Designing an antibody Fv against Dictyostelium nuclear transport factor 2

This site on nuclear transport factor 2 (nutf2) from Dictyostelium discoideum posed a problem of mixed chemistry. Helices lie beside strands, and acidic and basic side chains are interspersed with aliphatic ones. A binder has to cover the greasy parts of such a surface while giving new partners to the polar groups it takes out of water.

Target sequence: MQSVDPQVVGVGKQFVEHYYGIFDSNRAGLTQIYQQQTTLTWEGKFLSGADAIVKHIVELPFQQTNRKINSIDCQQTYQPGIMITVTGTLIIDGEAKNQLKFVQVFNLASNNGSFLLINDFFRLVLD

Starting Fv: VH: EVQLVQSGAEVKKPGESLKISCKASGYRFTHYWINWVRQMPGKGLEWMGRIYPGDSDTNYAGKFKDQVTISADKSISTAYLQWSSLKASDTAMYYCARHYDDSWGYFDYWGQGTLVTVSS VL: DIQMTQSPSSLSASVGDRVTITCRASQDIRNYLNWYQQKPGKAPKLLIYDASNLETGVPSRFSGSGSGTDFTFTISSLQPEDIATYYCQQYKNLPYTFGQGTKVEIK

Structure prediction before any mutation:
């Protein structure tokens, strides 16, 4: 009888599809998603604000990325909002040997019937 | 708008080859698995296999392994199901369908189906 | 392979009736179970995922429940447009497998 609200799951999955669609097609387009209040920790490096975050992502040493999503987990938060955890494999520059396991966590805050990205954590998963 | 548009109906004889297609639009083709599902006349649904167009990773159900080939051409966002030598028992409706998660199958969009008729 | 057994294979009911379909898995699949509707001459349509979650745009008269090996799909008040065959499908393990289907008709 216990399950996550389907609306929460639906919103979270749509956000993930949208975010990675932009990331893997044109990373500069992530200015649509990151806010001035958003923080990102990327492999331990803390970044605050849309300009700093998007600059960091655009400047990553990757020509192209694609990815395979393994899992997406969503839960409602008391803020209110949605916490999303994603695991998968990042495929860099179209090379099978350039595949990296990753985890990413998004925290979305509810804002007048929509959701804003507030916190973002990205980690490569080593051994 | 997400769409999966399949190639038209085929009438074939036993022993002939066939390649049917599933053209995707409205989403990033390399981010979703494409599955093939068979439905024999008057029967239920059978999962045949899938491909991840981003890296061509494929999986087959045991009964279809070595009976068909699943492939994709990401330059035109199209997946294929192919027989080298058709049998009368291959007469069926064939659907393509997508899902996002690597390990889990929610088939949220389906093609309209391709009817394949194999008779002498 | 995980076998999925649906019951009944067919049924007839009146508009407004509560309809219940069961699906049994040959081994524990937790909640990795989906329900599809296939109307005559049409492709299947996802109604319910993960045993109990309604897909976007699906009417609330449809519901699902269960976990482990025994699952139930319910139409709380059957409507004329619900004439279809309904399939359960597991995705716990490859190969993905479907139940044999339940044909629902209006009498």
């Amino acid at each position: 009888m216990q399950s996550v609200d389907p609306q929460v799951v639906g919103v979270g999955k749509q956000f993930v599809e949208h975010y990675y669609g932009i990331f893997d097609s044109n990373r500069a387009g992530l200015t649509q998603i990151y806010q001035q209040q958003t923080t990102l920790t990327w492999e331990g490096k803390f970044l605050s604000g849309a300009d700093a975050i998007v600059k960091h992502i655009v400047e990553l040493p990757f020509q192209q990325t694609n990815r395979k999503i393994n899992s997406i987990d969503c839960q409602q938060t008391y803020q209110p909002g949605i916490m999303i955890t994603v695991t998968g494999t990042l495929i860099i520059d179209g090379e099978a040997k350039n595949q990296l396991k990753f985890v990413q966590v998004f925290n979305l805050a509810s804002n007048n019937g929509s959701f804003l990205l507030i916190n973002d954590f990205f980690r490569l998963v080593l051994d | 708008e997400v769409q999966l548009v399949q190639s038209g109906a085929e009438v074939k004889k036993p022993g002939e080859s066939l390649k049917i297609s599933c053209k995707a639009s409205g989403y990033r083709f390399t981010h979703y698995w494409i599955n093939w599902v068979r439905q024999m006349p008057g029967k239920g649904l059978e999962w045949m296999g899938r491909i991840y167009p981003g890296d061509s990773d494929t999986n087959y159900a045991g009964k279809f392994k070595d009976q068909v080939t699943i492939s994709a051409d990401k330059s035109i966002s199209t997946a294929y199901l192919q027989w080298s030598s058709l049998k009368a028992s291959d007469t069926a409706m064939y659907y393509c369908a997508r899902h996002y998660d690597d390990s889990w199958g929610y088939f949220d969009y389906w093609g309209q189906g391709t009817l394949v008729t194999v008779s002498s | 392979d995980i076998q999925m057994t649906q019951s009944p294979s067919s049924l007839s009911a009146s508009v407004g009736d509560r309809v219940t379909i069961t699906c049994r898995a040959s081994q524990d699949i937790r909640n990795y179970l989906n329900w599809y509707q296939q109307k005559p001459g049409k492709a299947p349509k996802l109604l319910i995922y993960d045993a109990s979650n309604l897909e976007t745009g699906v009417p609330s008269r449809f519901s699902g429940s269960g976990s482990g090996t025994d699952f139930t799909f319910t139409i709380s008040s059957l409507q004329p447009e619900d004439i279809a065959t309904y399939y359960c499908q597991q995705y716990k393990n490859l190969p993905y497998t479907f139940g044999q289907g339940t044909k629902v008709e209006i009498k």

Every structure and outcome here came from computation, not from measurement. HC and LC mark the antibody's heavy and light chains, and numbering is sequential along each chain rather than by an antibody scheme. Each candidate was made from the best design so far, the parent, and compared with it.

1. HC W104L with LC N53M probably ranked worse than the starting design. The mutations replaced a large aromatic side chain in CDR-H3 with a smaller aliphatic one, and a polar amide in CDR-L2 with a flexible thioether. Neither design could be placed reliably on the target, so no contacts explained the difference. The starting design remained the parent.

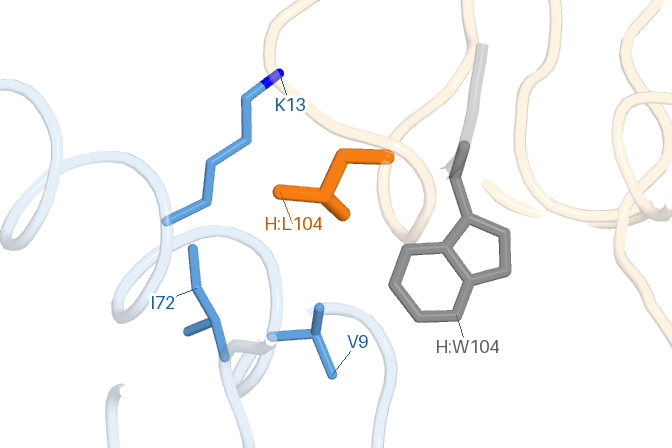
HC W104L near target V9, K13 and I72, with the old binder laid onto the new pose, the old side chain in gray, the new one in orange and target residues in blue. Dashes in these pictures mark polar contacts in a single prediction; the discussion ignores those that don't recur across predictions.

2. HC Y100W probably ranked worse too. It enlarged an aromatic side chain in CDR-H3 and removed its hydroxyl. The binding geometry was uncertain both before and after, which left no structural account of the result, and the mutation was dropped.

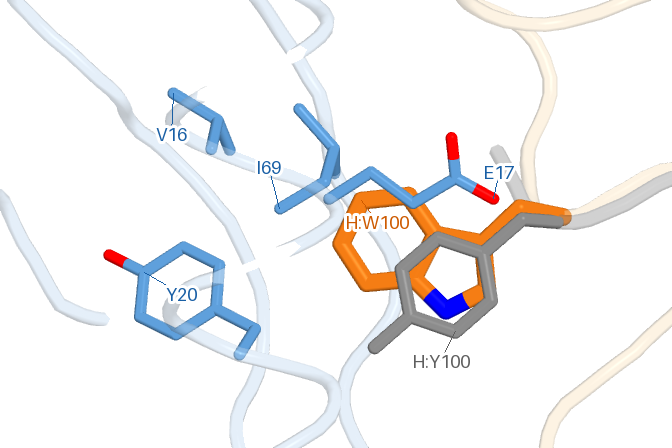
HC Y100W near target V16, E17, Y20 and I69, with the old binder laid onto the new pose.

3. HC H31S with LC D50Y ranked far better, and this candidate became the parent. The Fv now had a well-defined placement, yet the new residues did little in it: HC S31 in CDR-H1 only grazed target N66 and R67, and LC Y50 in CDR-L2 made no consistent contact. Removing a bulky ring or a negative charge may have cleared an obstacle to docking, but the two effects could not be separated.

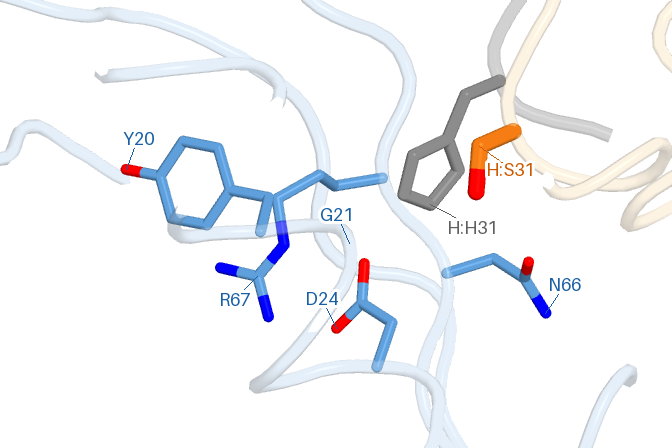
HC H31S with target Y20, G21, D24, N66 and R67.

4. With HC Y32E/W104L, the design ranked far worse. In the parent, HC Y32 of CDR-H1 lay against target E17 and hydrogen-bonded to it, while HC W104 covered target V9 and hydrogen-bonded to the backbone of target I72. The candidate had no dependable placement and was discarded. A glutamate facing target E17 would plausibly be repelled, and leucine lacks the broad face and ring NH of tryptophan, so either mutation could have been responsible.

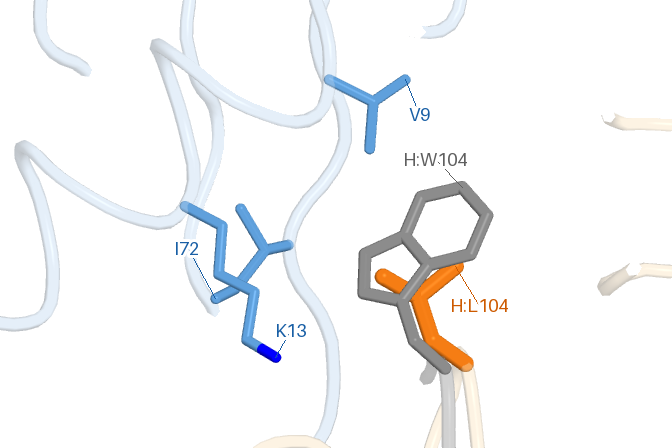
HC W104L with target V9, K13 and I72.

5. HC R28M with LC Y49M left the ranking about where it was. HC R28 in CDR-H1 had rested on target D24 and hydrogen-bonded to target N66 and the backbones of D24 and T65. Methionine kept only the packing. The framework residue LC Y49 had brushed target P6 and V9, whereas its replacement made no steady contact. Elsewhere, HC S31 gained a hydrogen bond to target N66, HC W104 replaced HC Y100 against target K13, and LC N53 left target P6. The gains may have offset the losses, and the parent was kept.

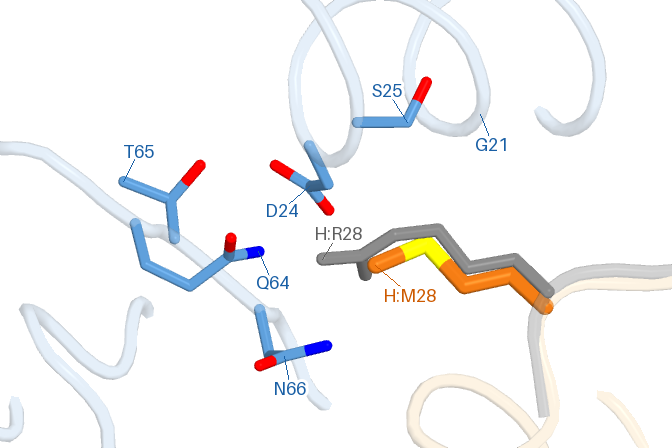
HC R28M with target G21, D24, S25, Q64, T65 and N66.

6. HC S31N with LC N53Y/E55Q ranked better, and all three mutations were carried forward. HC N31 turned serine's glancing contact into hydrogen bonds with target N66 and the backbone of target Y20. In CDR-L2, LC N53 had touched only target P6, but tyrosine spread over target S3, V4, P6 and V9 and hydrogen-bonded to the V4 backbone. LC position 55 had no steady contact either way. HC R28 gave up its bond to target N66 while settling against target G21 and S25, and HC Y52 gained packing with target R67. An aromatic ring suits a proline and valine patch, although no candidate isolated its contribution.

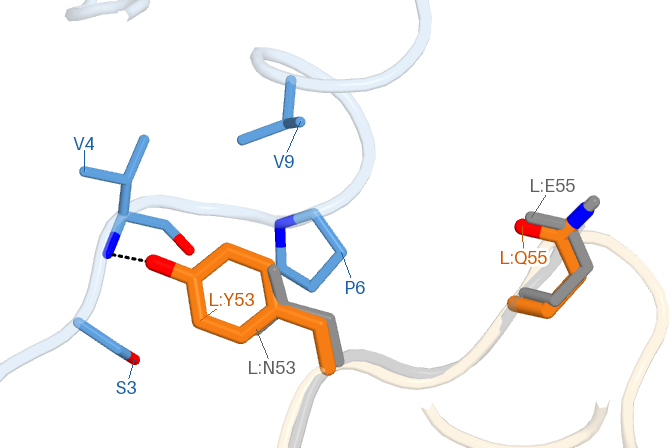
LC N53Y/E55Q with target S3, V4, P6 and V9.

7. HC Y100H/D101F ranked far worse and was rejected. In the parent's CDR-H3, HC Y100 spanned target helix residues K13, V16 and E17 and strand residues I69 and I72. HC D101 formed a salt bridge with target K13 and lay against the same isoleucines. After the mutations, the Fv no longer docked in a defined way. A smaller ring at one position and a bulky, uncharged group at the next probably disrupted this cluster, though their shares of the damage were unknown.

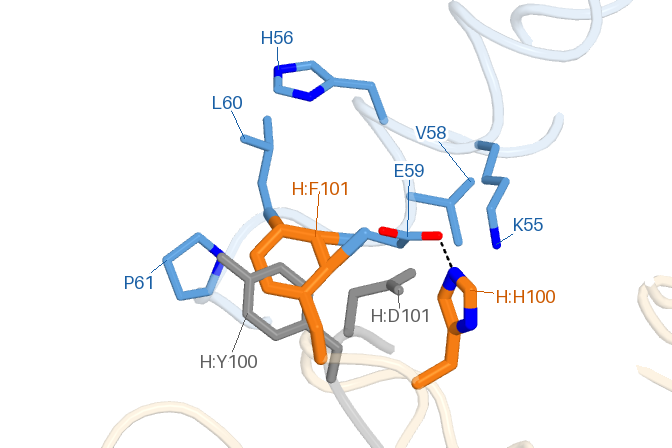
HC Y100H/D101F near target K55, H56, V58, E59, L60 and P61, with the old binder laid onto the new pose.

8. HC D108E made no real difference to the ranking. The aspartate, in CDR-H3, had sat close to the like charge of target E17. Glutamate made no steady target contact, and HC R98 gained a salt bridge to that same E17. HC R28 and Y52 also gained hydrogen bonds to the target backbone, but HC N31 lost its bond to target Y20, HC Y106 left target K13, and HC R28 left target G21. Any electrostatic relief was apparently small or cancelled out, so the parent stayed.

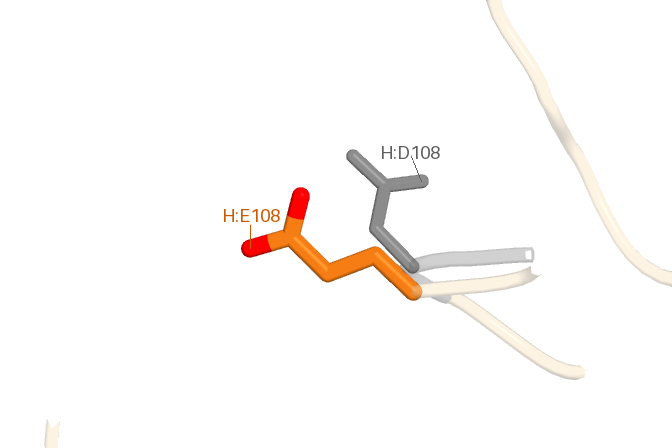
HC D108E, with no target residue close enough to be drawn.

9. HC D101E ranked far worse. Glutamate preserved the salt bridge to target K13 and the packing against target I69 and I72, and even added contact with target S71 and a hydrogen bond to the I72 backbone. Farther away, HC R28 came off target G21 and S25 and HC N31 lost its bond to target Y20, while new hydrogen bonds formed to the backbones of target T65, R67 and K68. These contacts did not explain so large a drop. The extra methylene may have strained a closely fitted loop, and aspartate was retained.

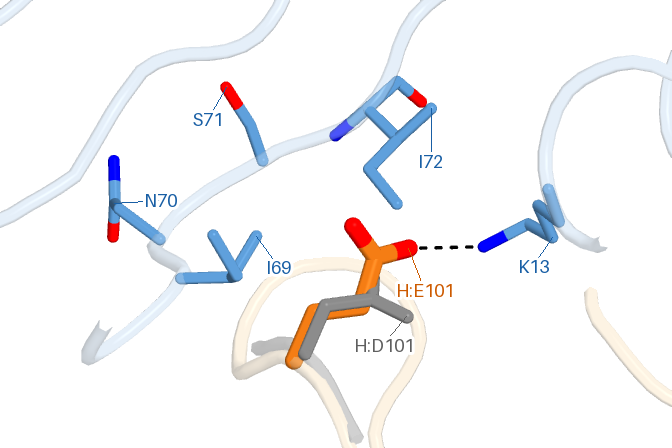
HC D101E with target K13, I69, N70, S71 and I72.

10. The HC S103T/G105A candidate ranked about level with the parent. Like serine, HC T103 paired its backbone with that of target N70, touched target S71 and hydrogen-bonded to the backbone of target I72. Neither glycine nor alanine at HC 105 engaged the target steadily. CDR-H3 seemed to have room for the added methyl groups, and CDR-H1 exchanged some contacts without evident benefit. Neither mutation was kept.

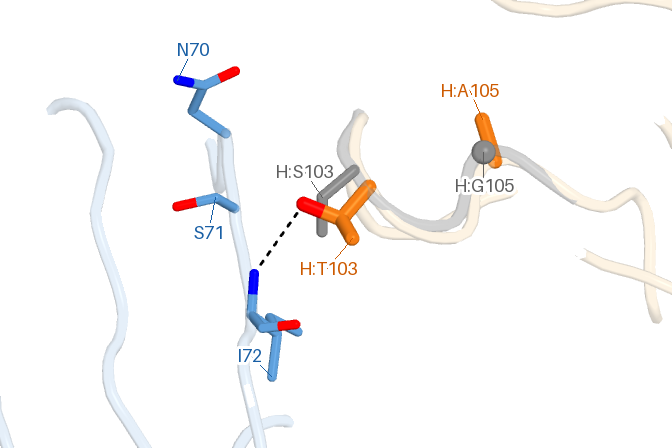
HC S103T/G105A with target N70, S71 and I72.

11. After HC D102Q, the ranking was essentially unchanged. Both residues made backbone-to-backbone hydrogen bonds with target I69 and N70 and rested against N70. Because this CDR-H3 position worked largely through its main chain, its charge was probably dispensable. LC Y49 gained contact with target V9, HC Y52 lost its packing with target R67, and the parent was retained.

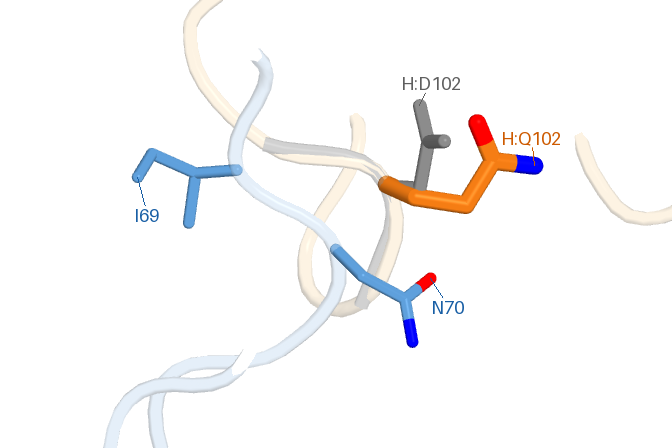
HC D102Q with target I69 and N70.

12. HC D102E with LC Y50W ranked better, giving a new parent. HC E102 reproduced aspartate's contacts with target I69 and N70, and LC W50, like the tyrosine before it, had no consistent target contact. HC R28 took over from HC N31 in bonding to target N66. LC Y49 came against target V9, but it had also done so in candidate 11 without benefit. The contacts therefore left the improvement unexplained, and neither mutation could be credited alone.

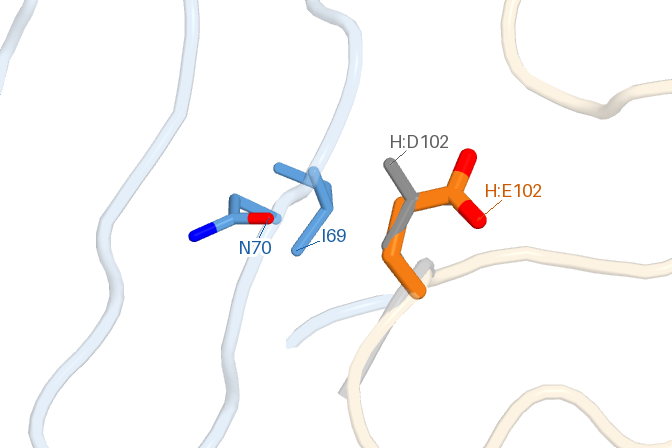
HC D102E with target I69 and N70.

13. HC Y100I ranked far worse and was not kept. Tyrosine had bridged target K13, V16, E17, I69 and I72, whereas the isoleucine design could not be placed with any certainty. This single mutation showed that hydrophobicity alone was not enough here. A short, branched side chain probably could not reach across helix and strand as the flat ring did. The earlier tryptophan and histidine candidates were less clean tests, but both fitted a preference for tyrosine's particular size and shape.

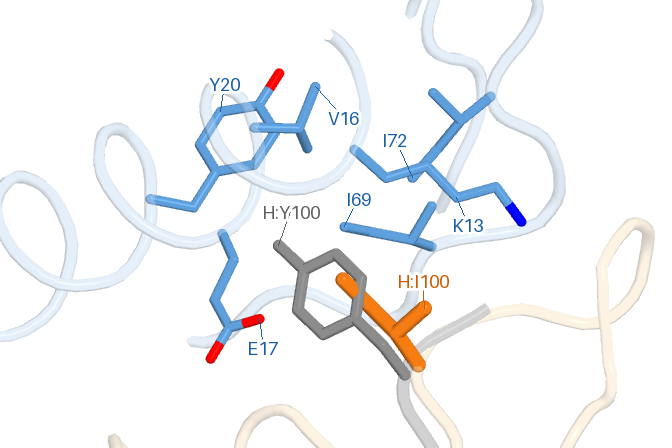
HC Y100I with target K13, V16, E17, Y20, I69 and I72.

14. HC R28Y/T30H ranked about the same as the parent. HC Y28 kept arginine's contacts with target D24, S25 and N66, adding packing against target G21 and a hydrogen bond to target Q64. Nearby in CDR-H1, HC T30 had hydrogen-bonded to target N66, which histidine merely skimmed. HC N31 gained bonds to target N66 and the R67 backbone, while HC Y100 lost touch with target V16. The exchange appeared roughly even, and the parent stood.

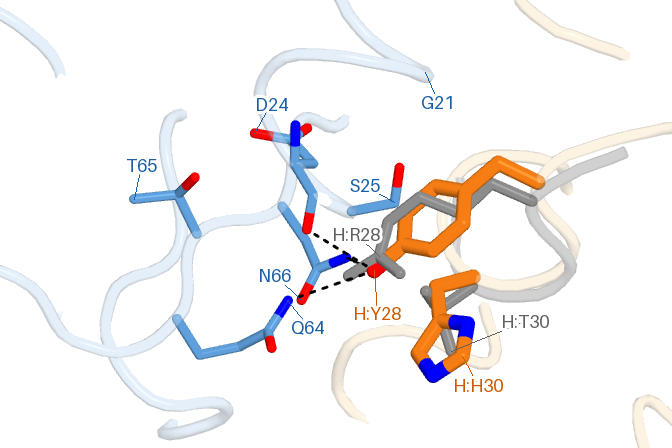
HC R28Y/T30H with target G21, D24, S25, Q64, T65 and N66.

The best design overall was candidate 12, which carried HC H31N/D102E and LC D50W/N53Y/E55Q relative to the start. It ranked far better than the starting Fv, and its interface was predicted with confidence.

Final Fv: VH: EVQLVQSGAEVKKPGESLKISCKASGYRFTNYWINWVRQMPGKGLEWMGRIYPGDSDTNYAGKFKDQVTISADKSISTAYLQWSSLKASDTAMYYCARHYDESWGYFDYWGQGTLVTVSS VL: DIQMTQSPSSLSASVGDRVTITCRASQDIRNYLNWYQQKPGKAPKLLIYWASYLQTGVPSRFSGSGSGTDFTFTISSLQPEDIATYYCQQYKNLPYTFGQGTKVEIK

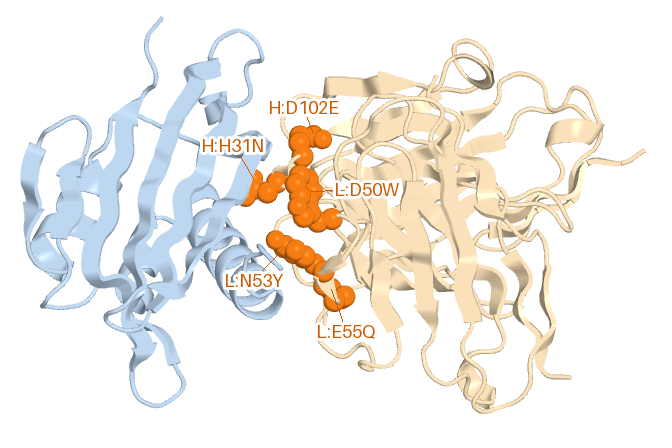
The whole final complex, with the target in pale blue, the binder in pale orange and the side chains that differ from the start as orange spheres.

For this target, the predictions favored a CDR-H3 that joined the helix to the neighboring strand. The clearest preferences were tyrosine at HC 100, spanning both elements, and the short carboxylate of aspartate at HC 101, paired with target K13. HC 102 and 103 bonded through their backbones to target I69 and N70 and tolerated the similar polar side chains tried. HC W104 covered target V9, HC Y106 met target K13, and HC Y32 and R98 partnered target E17, although none of these was tested alone.

Around that core, the favored design offered small polar residues at HC 30 and 31 to target N66 and D24, and a tyrosine at LC 53 to the patch around target P6. HC 28 accepted quite different side chains. The acidic HC D55 and D57 of CDR-H2, never varied, paired with target K68. Aromatic residues at LC 50 accompanied improvements without steadily touching the target. The predictions argued against replacing HC Y100, lengthening HC D101, or combining an acid opposite target E17 with the loss of HC W104.